Engineer: The target is the GrdX protein from Acetomicrobium: MSFFYEIISNNPRIKSFPNCTYIEGPVLDVLIALRDKVHRGYRILSHPLTGNLPASRRLFLSVVVFKPSLQQEDHFVDLDSIKLVESALDIYRNSKPSFPLQSTKAMEDMQYLDEELIMPVLRQCGITSQEGVH

The starting binder is a nanobody: QVQLVESGGGSVQPGESLRLSCQASGRTSSIYYMAWYRQAPGKQRELVARISIEGFPYYGDSAWGRFTISRDNTRNTVYLQMTSLNVEDTAVYYCNGSTRPYSGPEDAKDYWGRGTQVTVSS

Predicted starting complex, target first:
């Protein structure tokens, strides 16, 4: 890959990945940060709604974005990306979160699932993390 | 103005549980995020957990799997249920309230409680 990619994530498994912008906040904060990137000319590579996990139960979210050139100014907005992130925001804002006490194992499983959802995209970008190939 | 008052701190043995509470008063309708931070002696303050007004939680590295944050918007109260406590959890725990969604602008307003001590020792 010869373009600039970035991962926006609140998942601690992803925190150490190259080009990760780590968000110390809930899933909605990841989506807000994603929307900010889209308005700065980034395009979404990994679908923020993938994985069949309902919004009411999703604690971790990782999204891969790219910008074709770091020299490109932020005035162009990819309409498909903005529609996608706004749809995700609407779904999460309208969900009713339900997070009873979670075991350490359940939390680890959710983190692992979220990582697995972005790994195919990262491999297509030529990214191999020390922790990410399973 | 918003005031935050923590309660529920104390001394416990390793493996035990504590529940912290923080009640907000004043102009509480402006508080979008409530959070718990902690600071151990000689260490930097760290985020333990944060919860949005919609109820979406976030847990810092030291907390996930052991701590649960919850929020009662009708009582303007945030809770931290801590389980499986160990000596590294000894710290002052601070309640935090923030007026806006995460984005990092400089004009966001944060409110802090005075903190409550948690001590884990055998």
């Amino acid at each position: 890959m010869s373009f600039f990619y970035e991962i926006i994530s609140n998942n601690p498994r992803i925190k150490s990945f190259p080009n990760c912008t780590y968000i110390e906040g809930p899933v909605l904060d990841v989506l807000i940060a994603l929307r900010d990137k889209v308005h700065r000319g980034y395009r979404i590579l990994s679908h923020p709604l993938t994985g069949n996990l309902p919004a009411s139960r999703r604690l971790f979210l990782s999204v891969v974005v790219f910008k074709p050139s770091l020299q490109q100014e932020d005035h162009f907005v990819d309409l498909d990306s903005i529609k996608l992130v706004e749809s995700a925001l609407d779904i999460y804002r309208n969900s009713k979160p339900s997070f009873p006490l979670q075991s350490t194992k359940a939390m680890e499983d959710m983190q692992y699932l979220d990582e697995e959802l972005i790994m195919p995209v990262l491999r297509q970008c030529g990214i191999t993390s020390q922790e990410g190939v399973h | 103005q918003v005031q935050l008052v923590e309660s529920g701190g104390g001394s416990v043995q390793p493996g035990e549980s504590l529940r912290l509470s923080c009640q907000a008063s004043g102009r509480t309708s402006s508080i979008y995020y409530m959070a718990w931070y902690r600071q151990a002696p000689g260490k930097q303050r760290e985020l333990v957990a944060r919860i949005s007004i919609e109820g979406f939680p976030y847990y810092g590295d030291s907390a996930w799997g052991r701590f649960t944050i919850s929020r009662d918007n009708t009582r303007n109260t945030v809770y931290l249920q801590m389980t499986s406590l160990n000596v590294e959890d000894t710290a002052v725990y601070y309640c935090n309230g923030s007026t806006r969604p995460y984005s990092g602008p400089e004009d966001a307003k944060d409110y802090w409680g005075r903190g409550t001590q948690v001590t884990v020792s055998s």

Where do they meet?

Analyst: All structures and outcomes here are computed predictions, untested by experiment. Numbering runs sequentially along each chain, without an antibody scheme.

The binder's CDR2 supplies most of the interface. Its Phe56 sits among the target's Pro26, Leu28, Tyr92, Pro97 and Phe99, a largely hydrophobic patch, while its Tyr58 lies along the target loop from Glu24 to Pro26. Tyr33 in CDR1 and Tyr102 in CDR3 meet target Asp29, and framework Trp64 rests against the target helix carrying Met107.

Engineer: Is the S52F, E54K, Y59R mutant a poorer binder than the parent sequence, meaning the best design so far?

Analyst: Yes, it is predicted to be far poorer. In the parent's CDR2, Glu54 lies against target Leu28, while Ser52 and Tyr59 graze target Pro26 and Met107, respectively. The mutant has no reliable placement. Added bulk or positive charge could be responsible, but the effects cannot be separated.

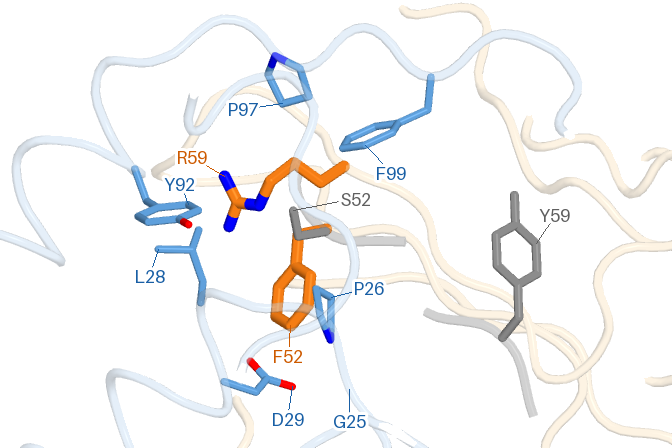
Y59R and S52F are overlaid on the parent pose near target Pro26, Leu28 and Phe99, with old side chains gray, new ones orange and target residues blue. Only one of the repeated predictions is pictured each time, with dashes for its possible hydrogen bonds; some don't hold up in repeat predictions, and the text doesn't count them.

Engineer: We are deciding what to keep, so should Y33Q, Y58R and Y102F together bind worse than the parent sequence?

Analyst: Yes, the prediction is much worse. Binder Tyr33 and Tyr58 both contact target Pro26, and they hydrogen-bond to target Asp29 and Tyr22, respectively. Replacing both rings, while removing the hydroxyl from binder Tyr102, leaves no dependable pose, plausibly through lost aromatic packing.

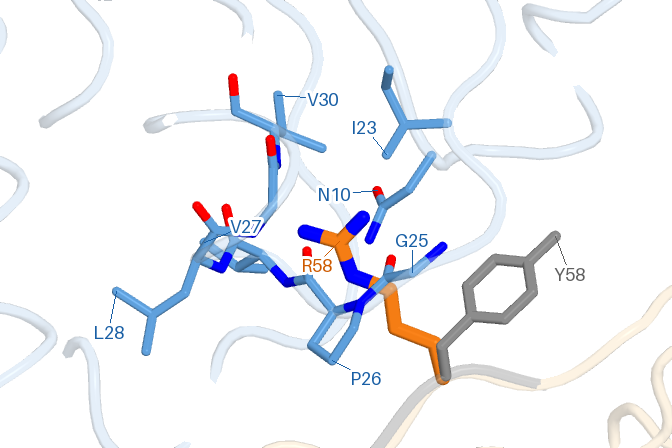
Y58R is overlaid on the parent pose beside target Asn10, Gly25 and Pro26.

Engineer: Would G55F with F56L tighten or loosen the grip?

Analyst: Loosen it greatly, as modelled, with no clear docking position. Binder Gly55 only brushes target Pro97 and Phe99, whereas Phe56 covers the hydrophobic patch. Leucine may cover it less well, and a ring one position earlier apparently does not compensate.

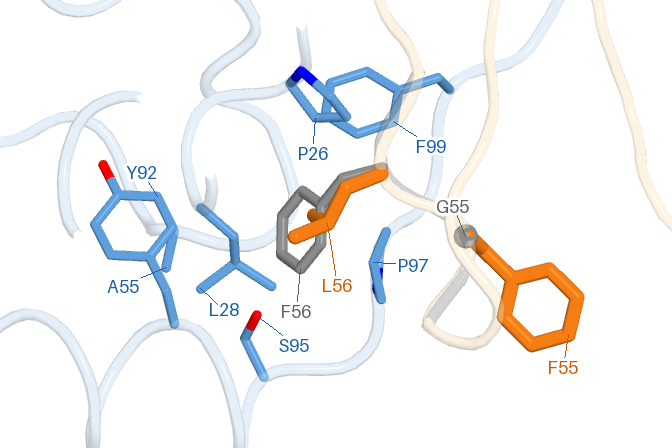
F56L and G55F are overlaid on the parent pose near target Tyr92, Pro97 and Phe99.

Engineer: What do F56L and Y102M do to the strength of the complex?

Analyst: They are predicted to weaken it sharply. The binder gives up one ring on the hydrophobic patch and another against target Ile23 and Asp29, and no convincing pose remains. Both replacements are hydrophobic, which suggests that shape matters too.

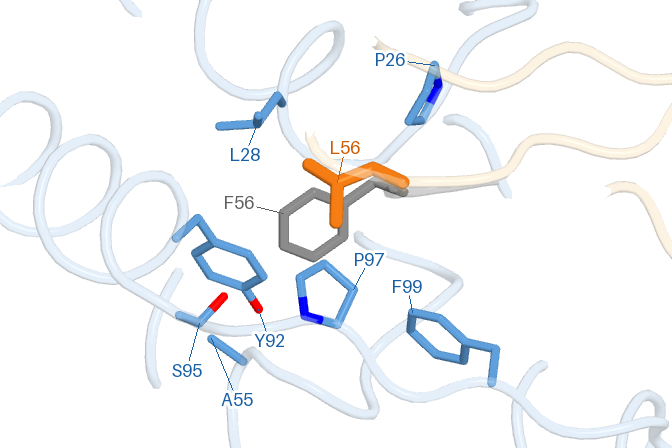
F56L is shown on the parent pose among target Pro26, Leu28 and Tyr92.

Engineer: Compare the G55S, F56I mutant with the parent sequence: which binds more tightly?

Analyst: The parent, by a wide predicted margin. The mutant's contacts are uncertain. Branched isoleucine may fit between target Pro26 and Pro97 less well than a flat ring, and serine may restrict a CDR2 backbone that glycine leaves flexible.

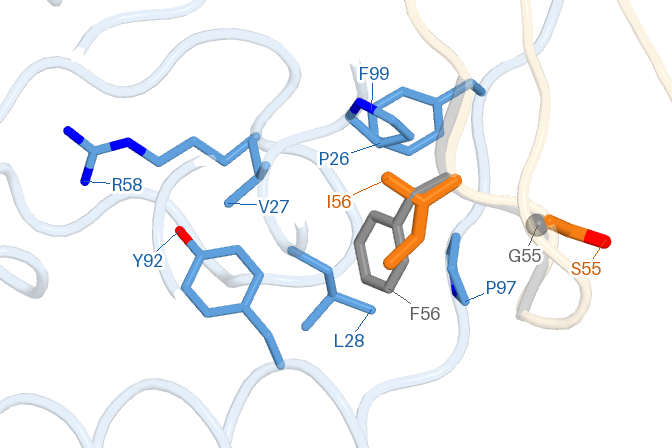
F56I and G55S are shown on the parent pose near target Pro26, Tyr92 and Pro97.

Engineer: Is the Y33R, Y58H mutant a poorer binder than the parent sequence?

Analyst: Yes, much poorer in the prediction. Arginine could in principle pair with target Asp29, the partner of binder Tyr33, but no trustworthy pose supports that. Histidine also offers the target's Glu24 to Pro26 loop a smaller, more polar ring. Either mutation could be responsible.

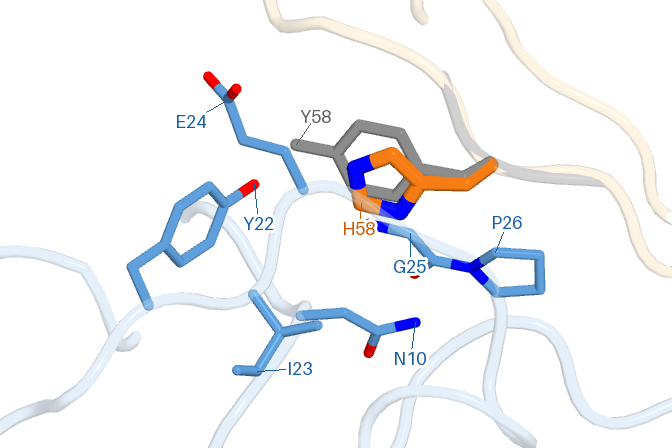
Y58H is overlaid on the parent pose beside target Tyr22, Glu24 and Pro26.

Engineer: Should we expect F56Q with P57I to bind worse?

Analyst: Yes, it is expected to bind far worse, and its placement is unresolved. Glutamine puts a polar amide where binder Phe56 meets hydrophobic surface. Isoleucine replaces a proline that rests on target Leu59 and Phe99 and may hold CDR2 in shape.

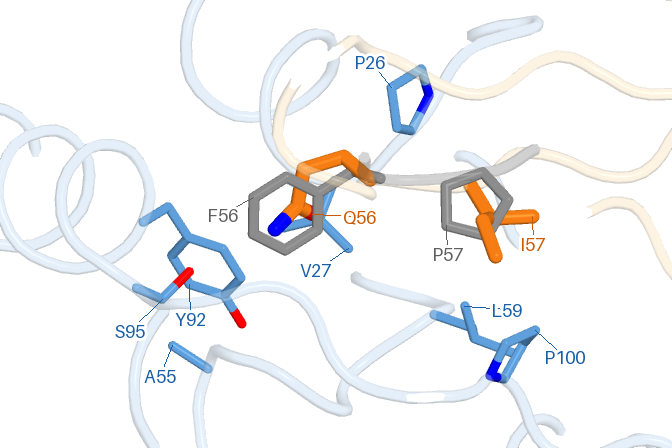
F56Q and P57I are shown with target Pro26, Leu59 and Tyr92.

Engineer: Would F56Y, Y58F and P101R tighten or loosen the grip?

Analyst: Tighten it, according to the prediction, and this mutant becomes the parent sequence. Binder Tyr56 keeps the ring's contacts and adds a hydrogen bond to the backbone of target Tyr92. Binder Phe58 keeps its packing but loses the bond to target Tyr22, so that bond appears dispensable.

In CDR3, Pro101 grazes target Ile32, whereas Arg101 has no steady partner here, and neighbouring Tyr102 shifts from target Ile23 and Asp29 to Ile32. The new hydrogen bond is a plausible contributor, but no mutant isolates it.

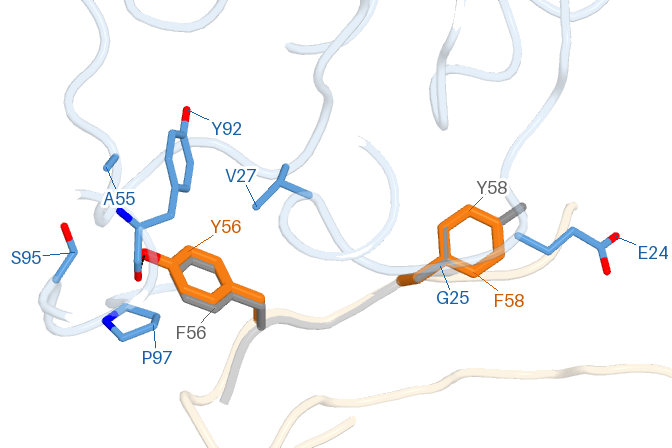
F56Y and Y58F are shown with target Glu24, Gly25, Tyr92 and Pro97.

Engineer: What do Y32G and Y33S do to the strength of the complex?

Analyst: They strengthen the modelled complex, and both carry forward. In CDR1, Tyr32 only skims target Leu28, while Tyr33 contacts target Pro26 and Asp29. Neither replacement keeps a steady contact, but Ser103 in CDR3 now hydrogen-bonds to target Asp29 through both backbone and side chain. Smaller CDR1 residues may give CDR3 room to approach. The Tyr33 ring is evidently not essential in this setting.

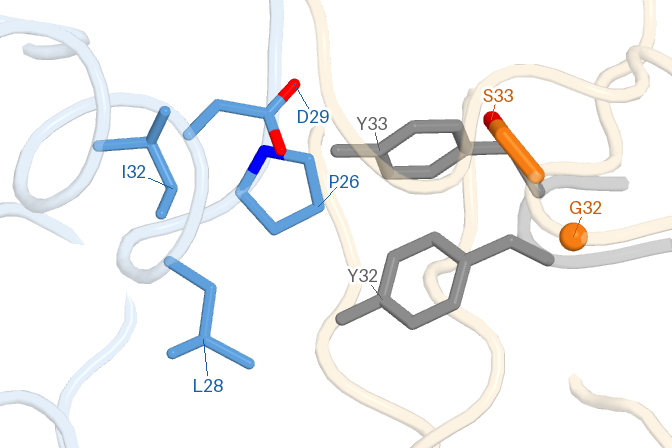
Y33S and Y32G are shown with target Pro26, Leu28, Asp29 and Ile32.

Engineer: Which binds more tightly, the P105A, A108G mutant or the parent sequence?

Analyst: The mutant is predicted to, so it becomes the parent. Neither CDR3 position contacts the target steadily, before or after. Elsewhere, binder Glu54 gains a salt bridge to target Arg93, and binder Leu47 and Arg50 settle against target Glu24 and Pro26, respectively. Binder Ser103 loses its side-chain bond to target Asp29, and binder Tyr56 and Tyr102 lose packing with target Val27 and Leu28. A more flexible loop might allow this adjustment, but the contacts do not directly explain the gain.

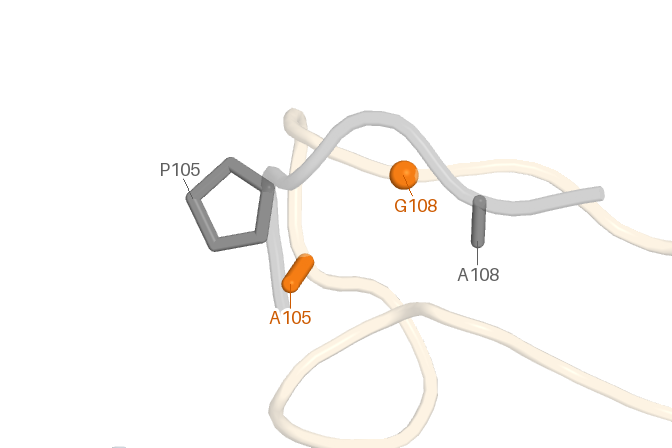
P105A and A108G are shown with no target residue close enough to draw.

Engineer: Is the P57S, R101S, S103G mutant a poorer binder than this parent?

Analyst: Yes, it is computed to be far poorer, with no reliable pose. In this parent, Arg101 forms a salt bridge with target Asp36, despite the like charge of target Arg35 nearby, and binder Ser103 bonds to target Asp29 and the Glu24 backbone. The mutations remove both side chains along with binder Pro57's packing, so several losses may contribute.

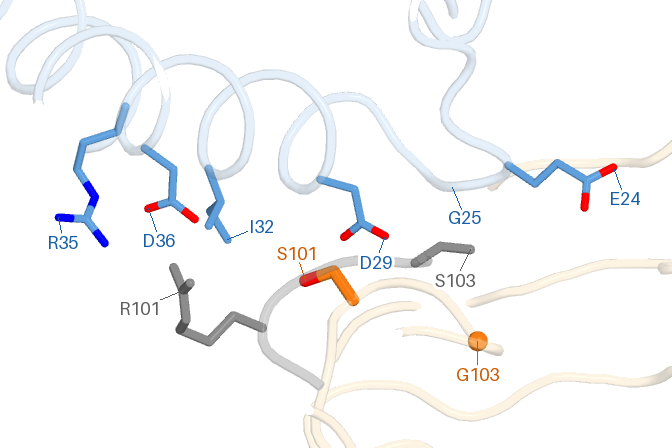
R101S and S103G are overlaid on the parent pose near target Glu24, Asp29, Arg35 and Asp36.

Engineer: Should the Y56W, P57S, Y59T mutant bind worse than the parent sequence?

Analyst: Yes, far worse by prediction, and it docks differently. Binder Trp56 lies against target Ser46, away from the hydrophobic patch. Binder Ser57 and Thr59 merely brush target Thr50 and Ile91, in place of packing on Leu59, Phe99 and Met107. Tryptophan may be too large for the original site, although losing the proline could matter as much.

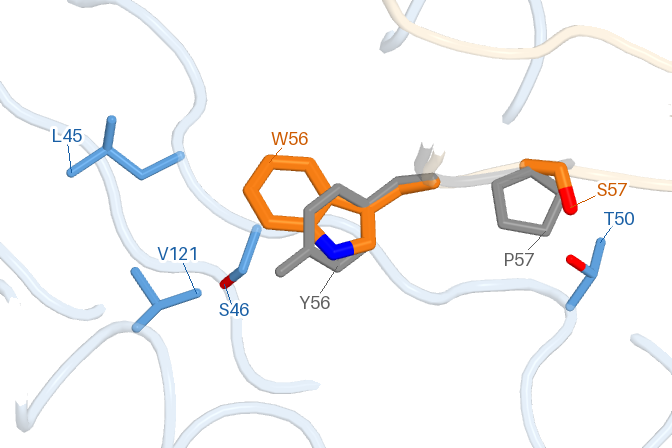
Y56W and P57S are shown near target Leu45, Ser46 and Thr50, with the parent overlaid on the mutant.

Engineer: Would Y102L with S103W tighten or loosen the grip?

Analyst: Loosen it substantially, as modelled. Binder Tyr102 now lies against target Ile23, Asp29, Ile32 and Ala33, whereas Leu102 makes no lasting contact. Binder Trp103 reaches target Arg35 and His39 but lacks serine's hydrogen bonds. Farther away, binder Tyr56 gains some packing, but binder Tyr59 leaves target Met107 and framework Gly65 loses its backbone bond to target Gln102. The disturbance seems to spread beyond CDR3.

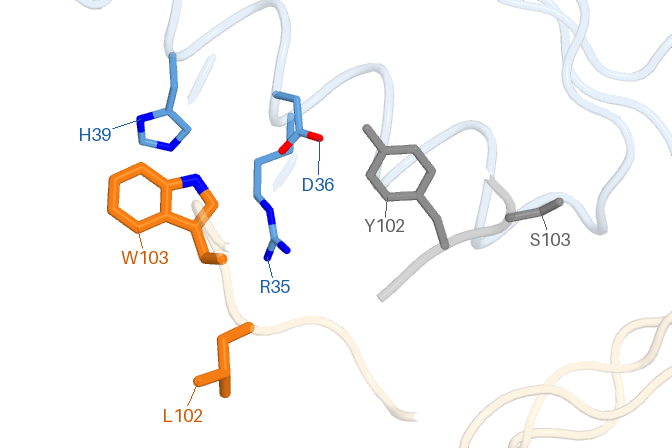
S103W and Y102L are shown near target Arg35, Asp36 and His39, with the parent overlaid on the mutant.

Engineer: What do S52L and Y102R do to the strength of the complex?

Analyst: They severely weaken the predicted complex, leaving its arrangement uncertain. Arginine may be a poor substitute for a ring against target Ile23, Ile32 and Ala33, even with Asp29 nearby. Leucine could also crowd target Pro26 and Leu28, which binder Ser52 only grazes.

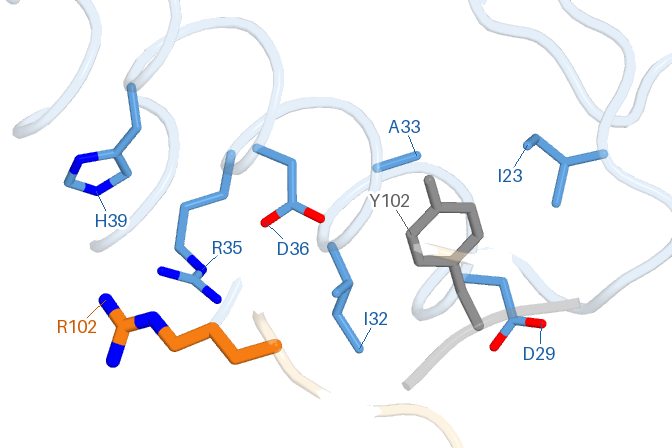
Y102R is overlaid on the parent pose near target Ile23, Asp29 and Ile32.

Engineer: Compare the E54M, P57R, Y102W mutant with the parent sequence: which holds more tightly?

Analyst: The parent is predicted to, by far. Methionine cannot keep the salt bridge to target Arg93, arginine brings charge to a position facing target Leu59 and Phe99, and tryptophan enlarges the ring beside target Ile32. Without a dependable mutant pose, these remain possible causes.

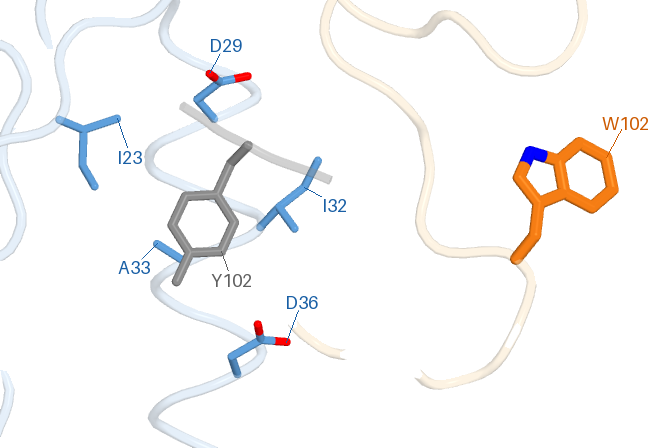
Y102W is overlaid on the parent pose near target Ile23, Ile32 and Ala33.

Engineer: Which design is best overall?

Analyst: The one carrying Y32G, Y33S, F56Y, Y58F, P101R, P105A and A108G. Its interface is modelled with confidence, and it is predicted to bind far better than the start: QVQLVESGGGSVQPGESLRLSCQASGRTSSIGSMAWYRQAPGKQRELVARISIEGYPFYGDSAWGRFTISRDNTRNTVYLQMTSLNVEDTAVYYCNGSTRRYSGAEDGKDYWGRGTQVTVSS

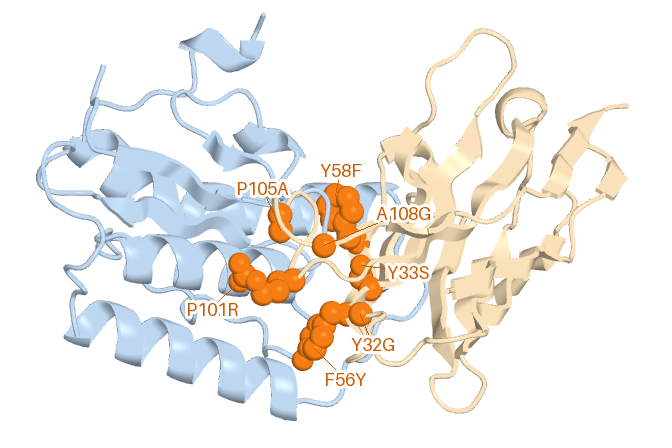
The whole final complex shows the target in pale blue and the binder in pale orange, with side chains that differ from the start as orange spheres.

Engineer: What does this target want from a binder?

Analyst: The predictions favor an aromatic CDR2, with Tyr56 covering the hydrophobic patch and bonding to the target's Tyr92 backbone, Pro57 against target Leu59 and Phe99, and Phe58 along the target's Glu24 to Pro26 loop. Around these, binder Glu54 pairs with target Arg93, binder Arg50 bonds to the target's Glu24 backbone, and binder Tyr59 and Trp64 cover target Met107.

In CDR3, they favor Tyr102 against the target's Ile32 helix, a small polar Ser103 for hydrogen bonding, and Arg101 near target Asp36. Small residues suit binder positions 32, 33, 105 and 108.

They disfavor mutants that put aliphatic residues, glutamine or tryptophan at binder position 56, replace Pro57 or Tyr102, enlarge positions 52, 55 or 103, or put arginine or histidine at 58. Because every mutation comes with others, these preferences describe combinations more securely than single residues.